# Substitutions in a minibinder designed against CheX

Target, chemotaxis protein CheX from Thermotogota: MDVRIINSILKSTVKIFTEAVNMKIEFEKPQIAKELAKGYDLVTLVGFNGSLSGNLVYAFDTQVALSVVQKMMGMPYNQLDELAMSAIGELANMISGNIATNMEQIGKPIDITPPSVILGKEIRVNVDGVILKIITKYEDKTFEVDMVLRE

Starting minibinder, 64 residues: LEERLERAIEEYGKNEEERKFLEQAARFILAWARVEDKYGSDKTAEELIDEAVEIVREEQRRRQ

Folding the sequences together gives this model.
Amino acid sequence: MDVRIINSILKSTVKIFTEAVNMKIEFEKPQIAKELAKGYDLVTLVGFNGSLSGNLVYAFDTQVALSVVQKMMGMPYNQLDELAMSAIGELANMISGNIATNMEQIGKPIDITPPSVILGKEIRVNVDGVILKIITKYEDKTFEVDMVLRE
Amino acid sequence: LEERLERAIEEYGKNEEERKFLEQAARFILAWARVEDKYGSDKTAEELIDEAVEIVREEQRRRQ
């Protein structure tokens, strides 16, 4: 097991937020956790398998999600509708794809699934595996990037 | 890595790959805390990541 896996996740998140949506993010100290995505209404789920198996989960505060959509659209946007969910799915796909590219470069290739995007109240995400939780900040709001590893 | 943290990793991790990941995560978290304490808010996210990763990798090389 290699710390470069963690590096791939964090660097890809920064890269995509910078390059695709021009958003400067900061990380809180990573956590080993027993639960993920608690308290978020918009959650994306991406499966991965290959050299490693598990899930990548991206959970967004509403205002962070709307900021992403606004940046991608180039105009104000204030609705978490199907277009917003599609934009968030594309962001998740870009981050996960970059992670997969970086993983290949370190000799641990993985394949990723298309993202599942879930909008709801009191979402509970139960996936098998061990969780590295990374609370991420944009301005005064948060989103969460989680890696769940099971093999 | 402290004995109690190693025990917690064994209890949480169900297999060798999970336990290895948890150990690397724990070492990265400790390295992150050291870098954050040393530099505060003077570094970008990428710079903090790079410093923490290097600490973990240097420690790993010394154990080998």

The site on CheX combines an N-terminal helix bearing Val3, Asn7, Leu10 and Lys11, a loop running through Phe27, Pro30 and Ile32, and strands bearing Val130 and Leu149. Acidic Asp128 and Glu151 lie nearby. The binder meets this surface with three helices.

All structures and binding outcomes here are computed predictions, with no experimental measurements behind them. Each mutant is compared with the parent, the best design up to that point. Headings name binder substitutions, which come in pairs, so individual effects remain uncertain.

## Alanine 33 to aspartate, valine 53 to glutamate

Predicted binding is essentially unchanged. Binder Ala33 only grazes target Lys29, whereas aspartate forms a salt bridge with it, and Glu53 adds a hydrogen bond to the existing packing on target Asn7. However, binder Tyr12 and Asn15 lose hydrogen bonds to the target backbone, perhaps offsetting these gains. The starting design remains the parent.

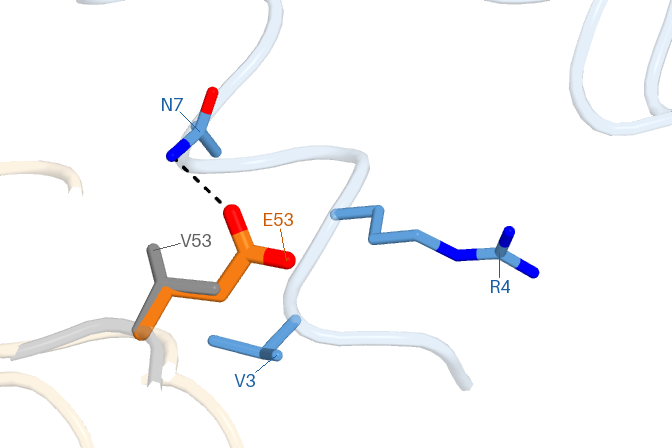
Valine 53 to glutamate near target Val3, Arg4 and Asn7, with the old side chain gray, the new one orange and target residues blue. Each close-up shows one of several predicted models, with close polar atoms joined by dashes; the text goes by what most predictions agree on, which may be fewer bonds.

## Glutamate 18 to glycine, glutamate 46 to alanine

This mutant is much less likely to bind, by the model, and has no reliable placement on CheX. In the parent, Glu18 packs against target Val130 and Arg150, and Glu46 against target Lys11 and Val14. Truncation removes that surface, and glycine may also loosen the second helix.

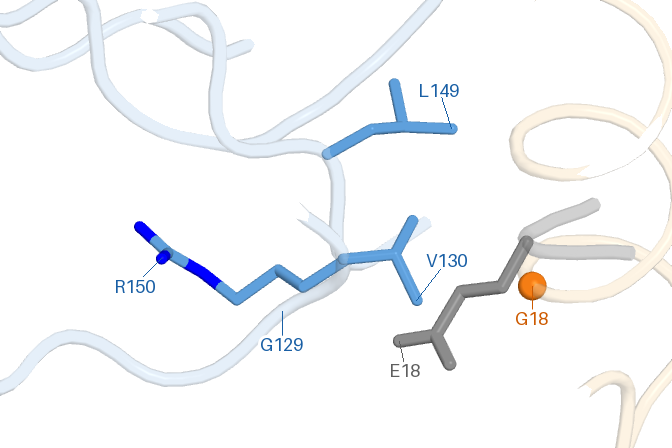
Glutamate 18 to glycine, superimposed on the parent's pose, beside target Val130 and Arg150.

## Tyrosine 12 to phenylalanine, isoleucine 29 to arginine

Predicted binding is far weaker, and the binding geometry becomes uncertain. Binder Tyr12 normally hydrogen-bonds to the backbone of target Ala33 and Ile131, but phenylalanine lacks its hydroxyl. Arginine introduces positive charge where Ile29 lies along target Lys29 to Ile32, plausibly a poor match for this largely nonpolar contact.

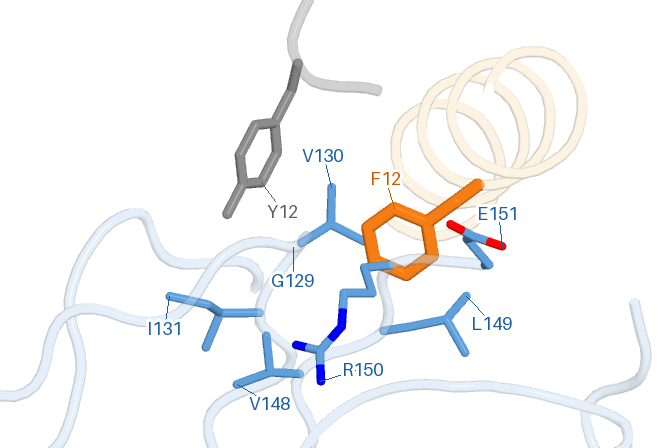
Tyrosine 12 to phenylalanine, overlaid on the parent's pose, near target Val130 and Ile131.

## Glutamine 24 to methionine, isoleucine 29 to tryptophan

These substitutions are expected to reduce affinity sharply, leaving no dependable model of the complex. Methionine cannot reproduce the side-chain hydrogen bonding of Gln24, which engages the backbone of target Val3. Tryptophan may be too bulky for the space Ile29 occupies against the target loop.

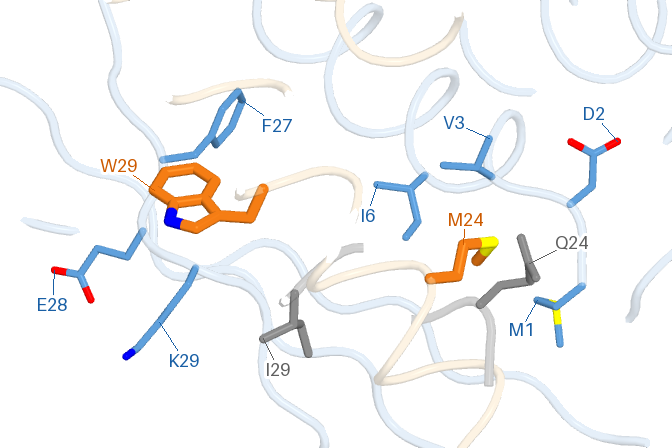
Glutamine 24 to methionine and isoleucine 29 to tryptophan, with target Met1, Val3, Phe27 and Lys29.

## Tyrosine 12 to tryptophan, glutamate 18 to tyrosine

The model makes this mutant much less likely to bind and cannot place it confidently. Both original binder residues touch target Val130, so enlarging them together could crowd that strand.

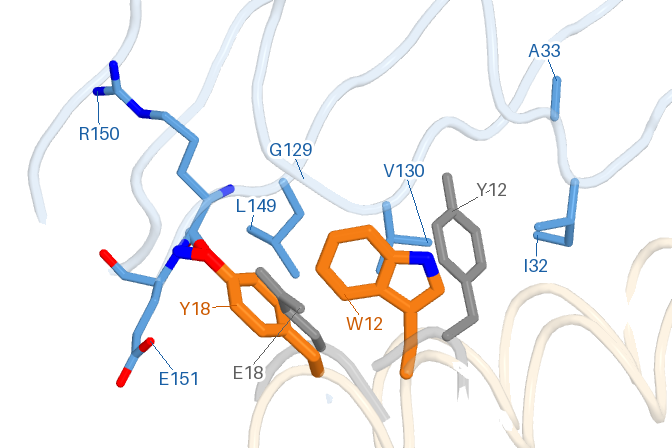
Tyrosine 12 to tryptophan and glutamate 18 to tyrosine, near target Ile32, Val130 and Arg150.

## Glutamate 17 to aspartate, glutamate 46 to leucine

Predicted binding is much weaker, with no well-defined pose. Aspartate shortens the binder side chain that touches target Glu151 and is less favorable in a helix. Leucine removes a negative charge beside target Lys11. Either could contribute.

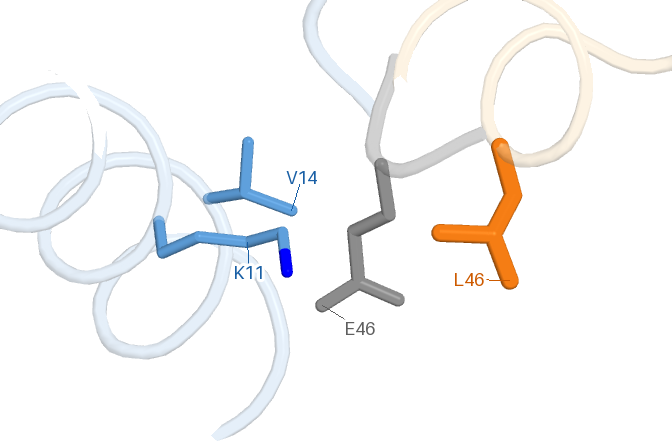
Glutamate 46 to leucine, superimposed on the parent's pose, beside target Lys11 and Val14.

## Asparagine 15 to glutamate, alanine 45 to isoleucine

This pair is expected to reduce affinity. Binder Asn15 hydrogen-bonds to the backbone of target Arg150, whereas glutamate merely brushes target Glu151. Ile45 packs on target Phe27, as alanine already does. The salt bridge from binder Lys14 to target Asp128 also disappears, suggesting that the binder loop is less well anchored.

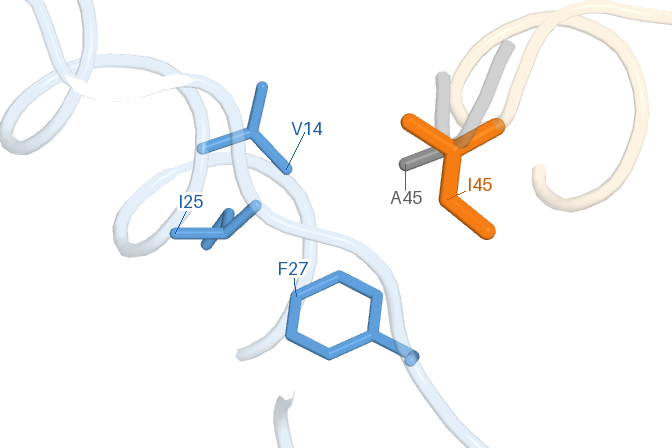
Alanine 45 to isoleucine, with target Val14, Ile25 and Phe27.

## Glutamate 18 to proline, arginine 57 to methionine

Predicted binding is weaker. Met57 keeps the contact with target Val3 while removing a positive charge near target Arg4. Pro18, however, touches target Glu151 instead of Val130 and Arg150, and binder Tyr12 loses its packing on target Ile32 and Lys34. This rearrangement may outweigh any electrostatic relief.

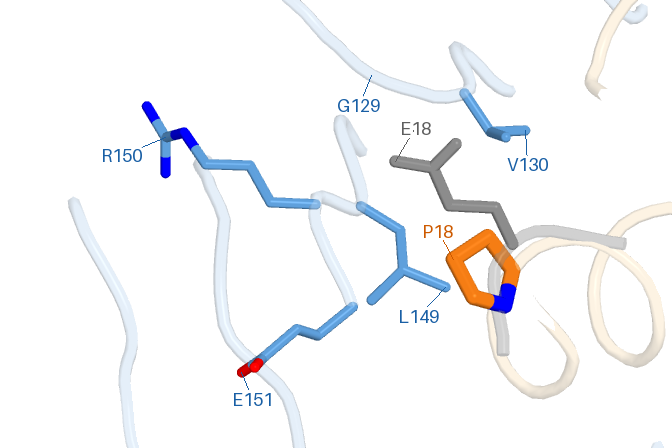
Glutamate 18 to proline near target Val130, Arg150 and Glu151.

## Phenylalanine 21 to serine, glutamine 24 to valine

Predicted binding is stronger, and this mutant becomes the parent. Binder Phe21 contacts target Met1, Val130, Leu132, Met147 and Leu149, while serine retains only Val130. Val24 packs on target Met1 and Val3, replacing glutamine's backbone hydrogen bond with nonpolar contact.

Binder Ile29 now reaches target Leu132, so the smaller side chains may let the second helix settle differently. The contacts alone do not explain the gain: Tyr12 and Asn15 lose hydrogen bonds, and binder Glu17 and Glu18 approach the like charges of target Glu151 and Asp128.

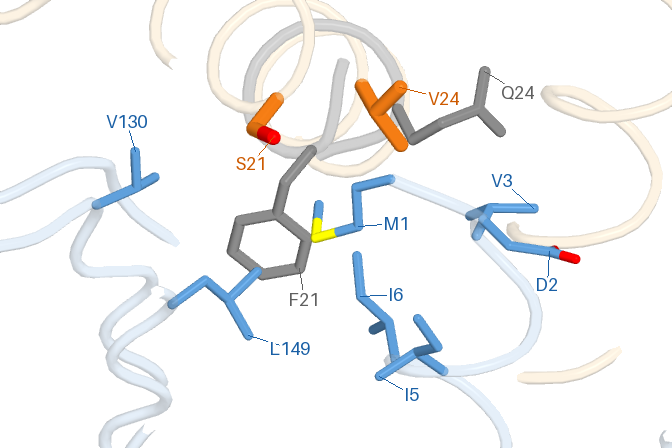
Phenylalanine 21 to serine and glutamine 24 to valine, with target Met1, Val3, Val130 and Leu149.

## Lysine 14 to asparagine, valine 24 to alanine

A large reduction in affinity is expected. Neutral Asn14 gives up the salt bridge to target Asp128 and finds no stable partner. Ala24 still touches target Met1 but no longer reaches Val3. A new hydrogen bond from binder Ser21 to the backbone of target Leu149 apparently cannot compensate.

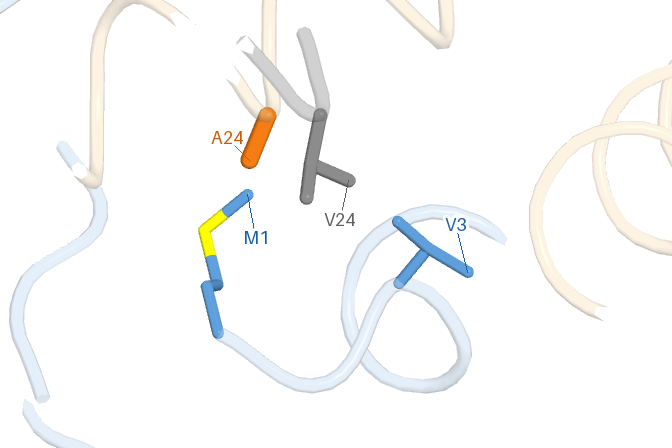
Valine 24 to alanine beside target Met1 and Val3.

## Tyrosine 12 to glycine, isoleucine 29 to tryptophan

This mutant is far less likely to bind, by the model, and its position is unresolved. Glycine removes the ring that rests on target Ile32 and Lys34. Tryptophan again replaces Ile29, which in this parent fits against target Pro30, Gln31, Ile32 and Leu132. Both substitutions probably disturb packing around Ile32.

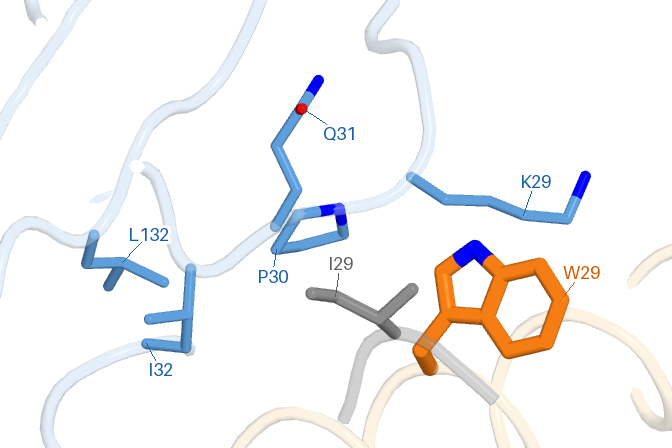
Isoleucine 29 to tryptophan, with target Pro30, Gln31, Ile32 and Leu132.

## Phenylalanine 28 to tryptophan, valine 53 to tyrosine

Predicted binding is far weaker, and no trustworthy pose emerges. Binder Phe28 sits among target Ile6, Leu10 and Pro30, and Val53 lies against target Val3 and Asn7. Larger aromatic groups may hold the binder away from the target's N-terminal helix.

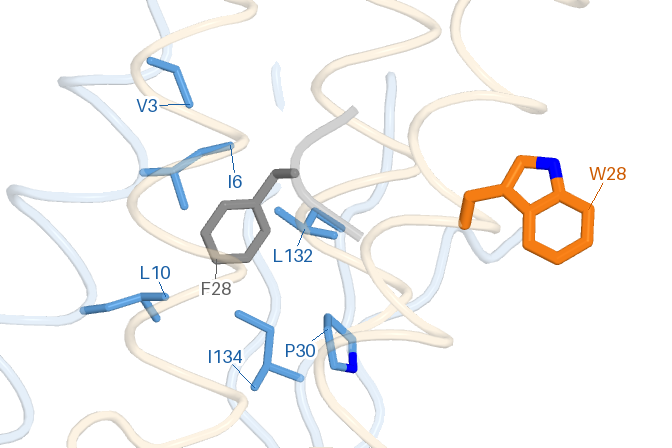
Phenylalanine 28 to tryptophan, overlaid on the parent's pose, among target Ile6, Leu10 and Pro30.

## Glutamate 17 to valine, valine 56 to alanine

This pair is expected to reduce affinity severely, and the modelled complex is unreliable. Val17 removes the negative charge near target Glu151, but its branched side chain is less suited to a helix. Ala56 offers less surface to target Val3 than valine does, which may also contribute.

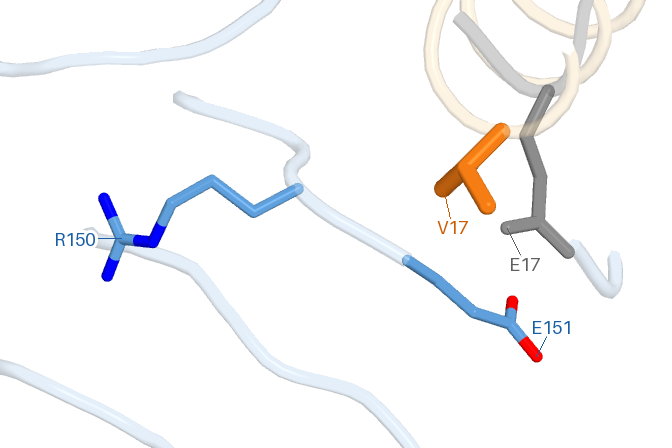
Glutamate 17 to valine near target Arg150 and Glu151.

## Glutamate 17 to serine, alanine 45 to leucine

Predicted binding is about the same, so the parent is retained. Ser17 removes the like-charge pairing but scarcely touches target Glu151. Leu45 packs on target Val14 and Phe27, where alanine makes only marginal contact, while binder Glu46 loses Val14. The added packing may partly just replace a neighbor's.

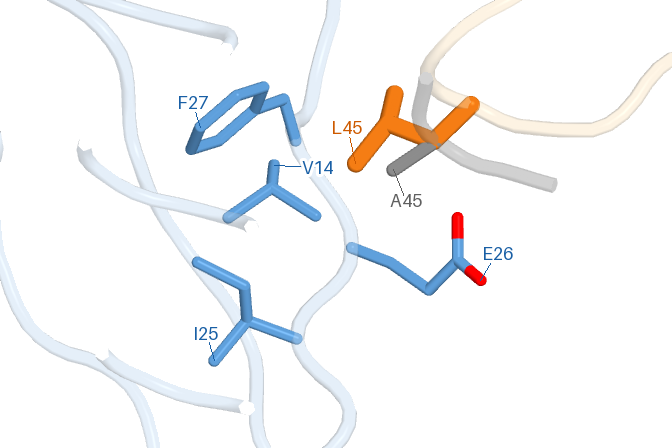
Alanine 45 to leucine, with target Val14, Ile25 and Phe27.

## Glutamate 17 to arginine, valine 56 to tyrosine

These substitutions are expected to enhance affinity, and both are carried forward. Arg17 packs against target Glu151, replacing a like charge with an opposite one, although no salt bridge is seen. Binder Ser21 gains a hydrogen bond to the same glutamate, and Tyr56 keeps the contact with target Val3 using a broader side chain. Better charge matching or packing could explain the gain, despite Ile29 losing target Leu132.

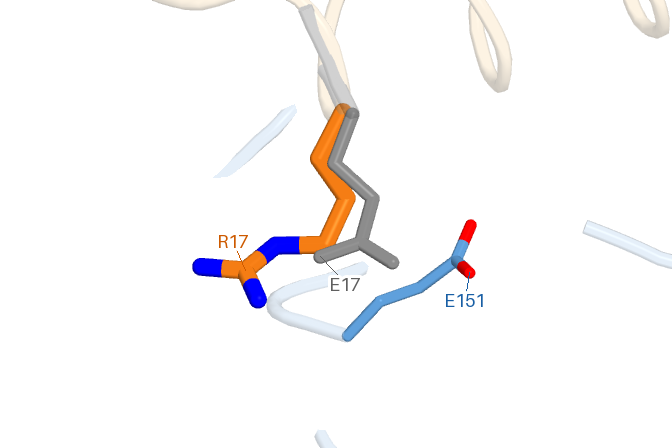
Glutamate 17 to arginine beside target Glu151.

## Arginine 17 to glutamate, glutamate 18 to aspartate

Predicted binding is much weaker, without a credible pose. The reversion returns a negative charge to the vicinity of target Glu151. Asp18 remains acidic at a position near target Asp128 but has less reach for packing on Val130. Since Glu17 is tolerated in earlier parents, the shortening may well contribute.

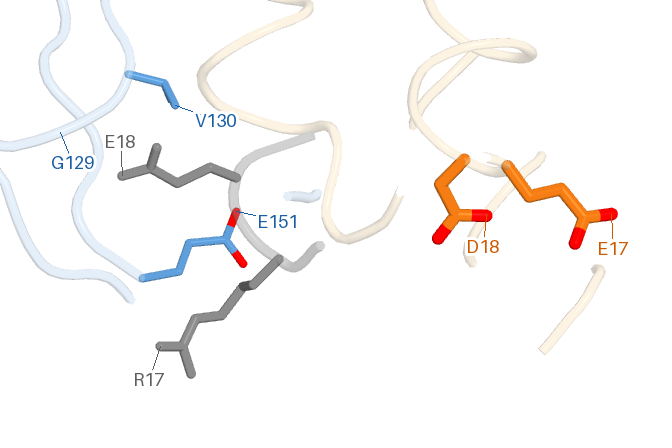
Arginine 17 to glutamate and glutamate 18 to aspartate, superimposed on the parent's pose, near target Val130 and Glu151.

## Glutamate 18 to phenylalanine, glutamate 46 to aspartate

By the model, this mutant is much less likely to bind. Phe18 trades target Val130 for Asp128, Gly129 and Arg150, while Asp46 forms a salt bridge with target Lys11, which glutamate hardly touches. Binder Ala8 and Tyr12 both lose target Ile32, suggesting that displacement of the first helix outweighs the local gains.

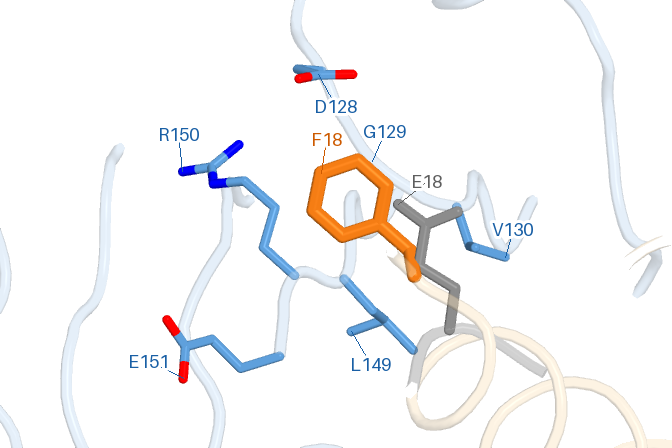
Glutamate 18 to phenylalanine, with target Asp128, Gly129, Val130 and Arg150.

## The resulting design

The best design carries glutamate 17 to arginine, phenylalanine 21 to serine, glutamine 24 to valine and valine 56 to tyrosine. Its predicted binding is far stronger than that of the starting design, and its interface is modelled with confidence.

Final sequence: LEERLERAIEEYGKNERERKSLEVAARFILAWARVEDKYGSDKTAEELIDEAVEIYREEQRRRQ

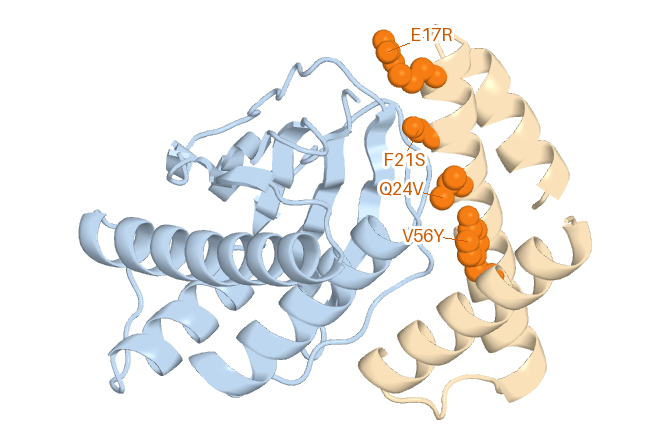
The final complex, with CheX pale blue, the binder pale orange and side chains that differ from the start as orange spheres.

## What the predictions favor against CheX

The predictions favor a closely fitted nonpolar center. Binder Phe28 covers target Val3, Ile6, Leu10 and Pro30, while Ile29 and Trp32 follow the adjoining loop. Tyr12, Leu22 and Ala25 gather around target Ile32, and Ile49 meets Leu10 and Phe27. Near target Val3, the favored combination is a compact hydrophobic residue at binder position 24 and an aromatic one at 56.

Around this center, the model favors binder Lys14 opposite Asp128, Asp50 opposite Lys11, and Arg17 with a small, polar Ser21 beside Glu151. Binder Glu18 is worth keeping against Val130 despite the nearby Asp128, since every mutant replacing it has weaker predicted binding.

The results also argue against replacing binder Tyr12 or Glu46, enlarging Phe28 or Ile29, and trimming positions 24 or 56 to alanine, although each such substitution is tested only alongside another. Extra salt bridges bring no predicted gain in the mutants that also lose contacts from the first helix.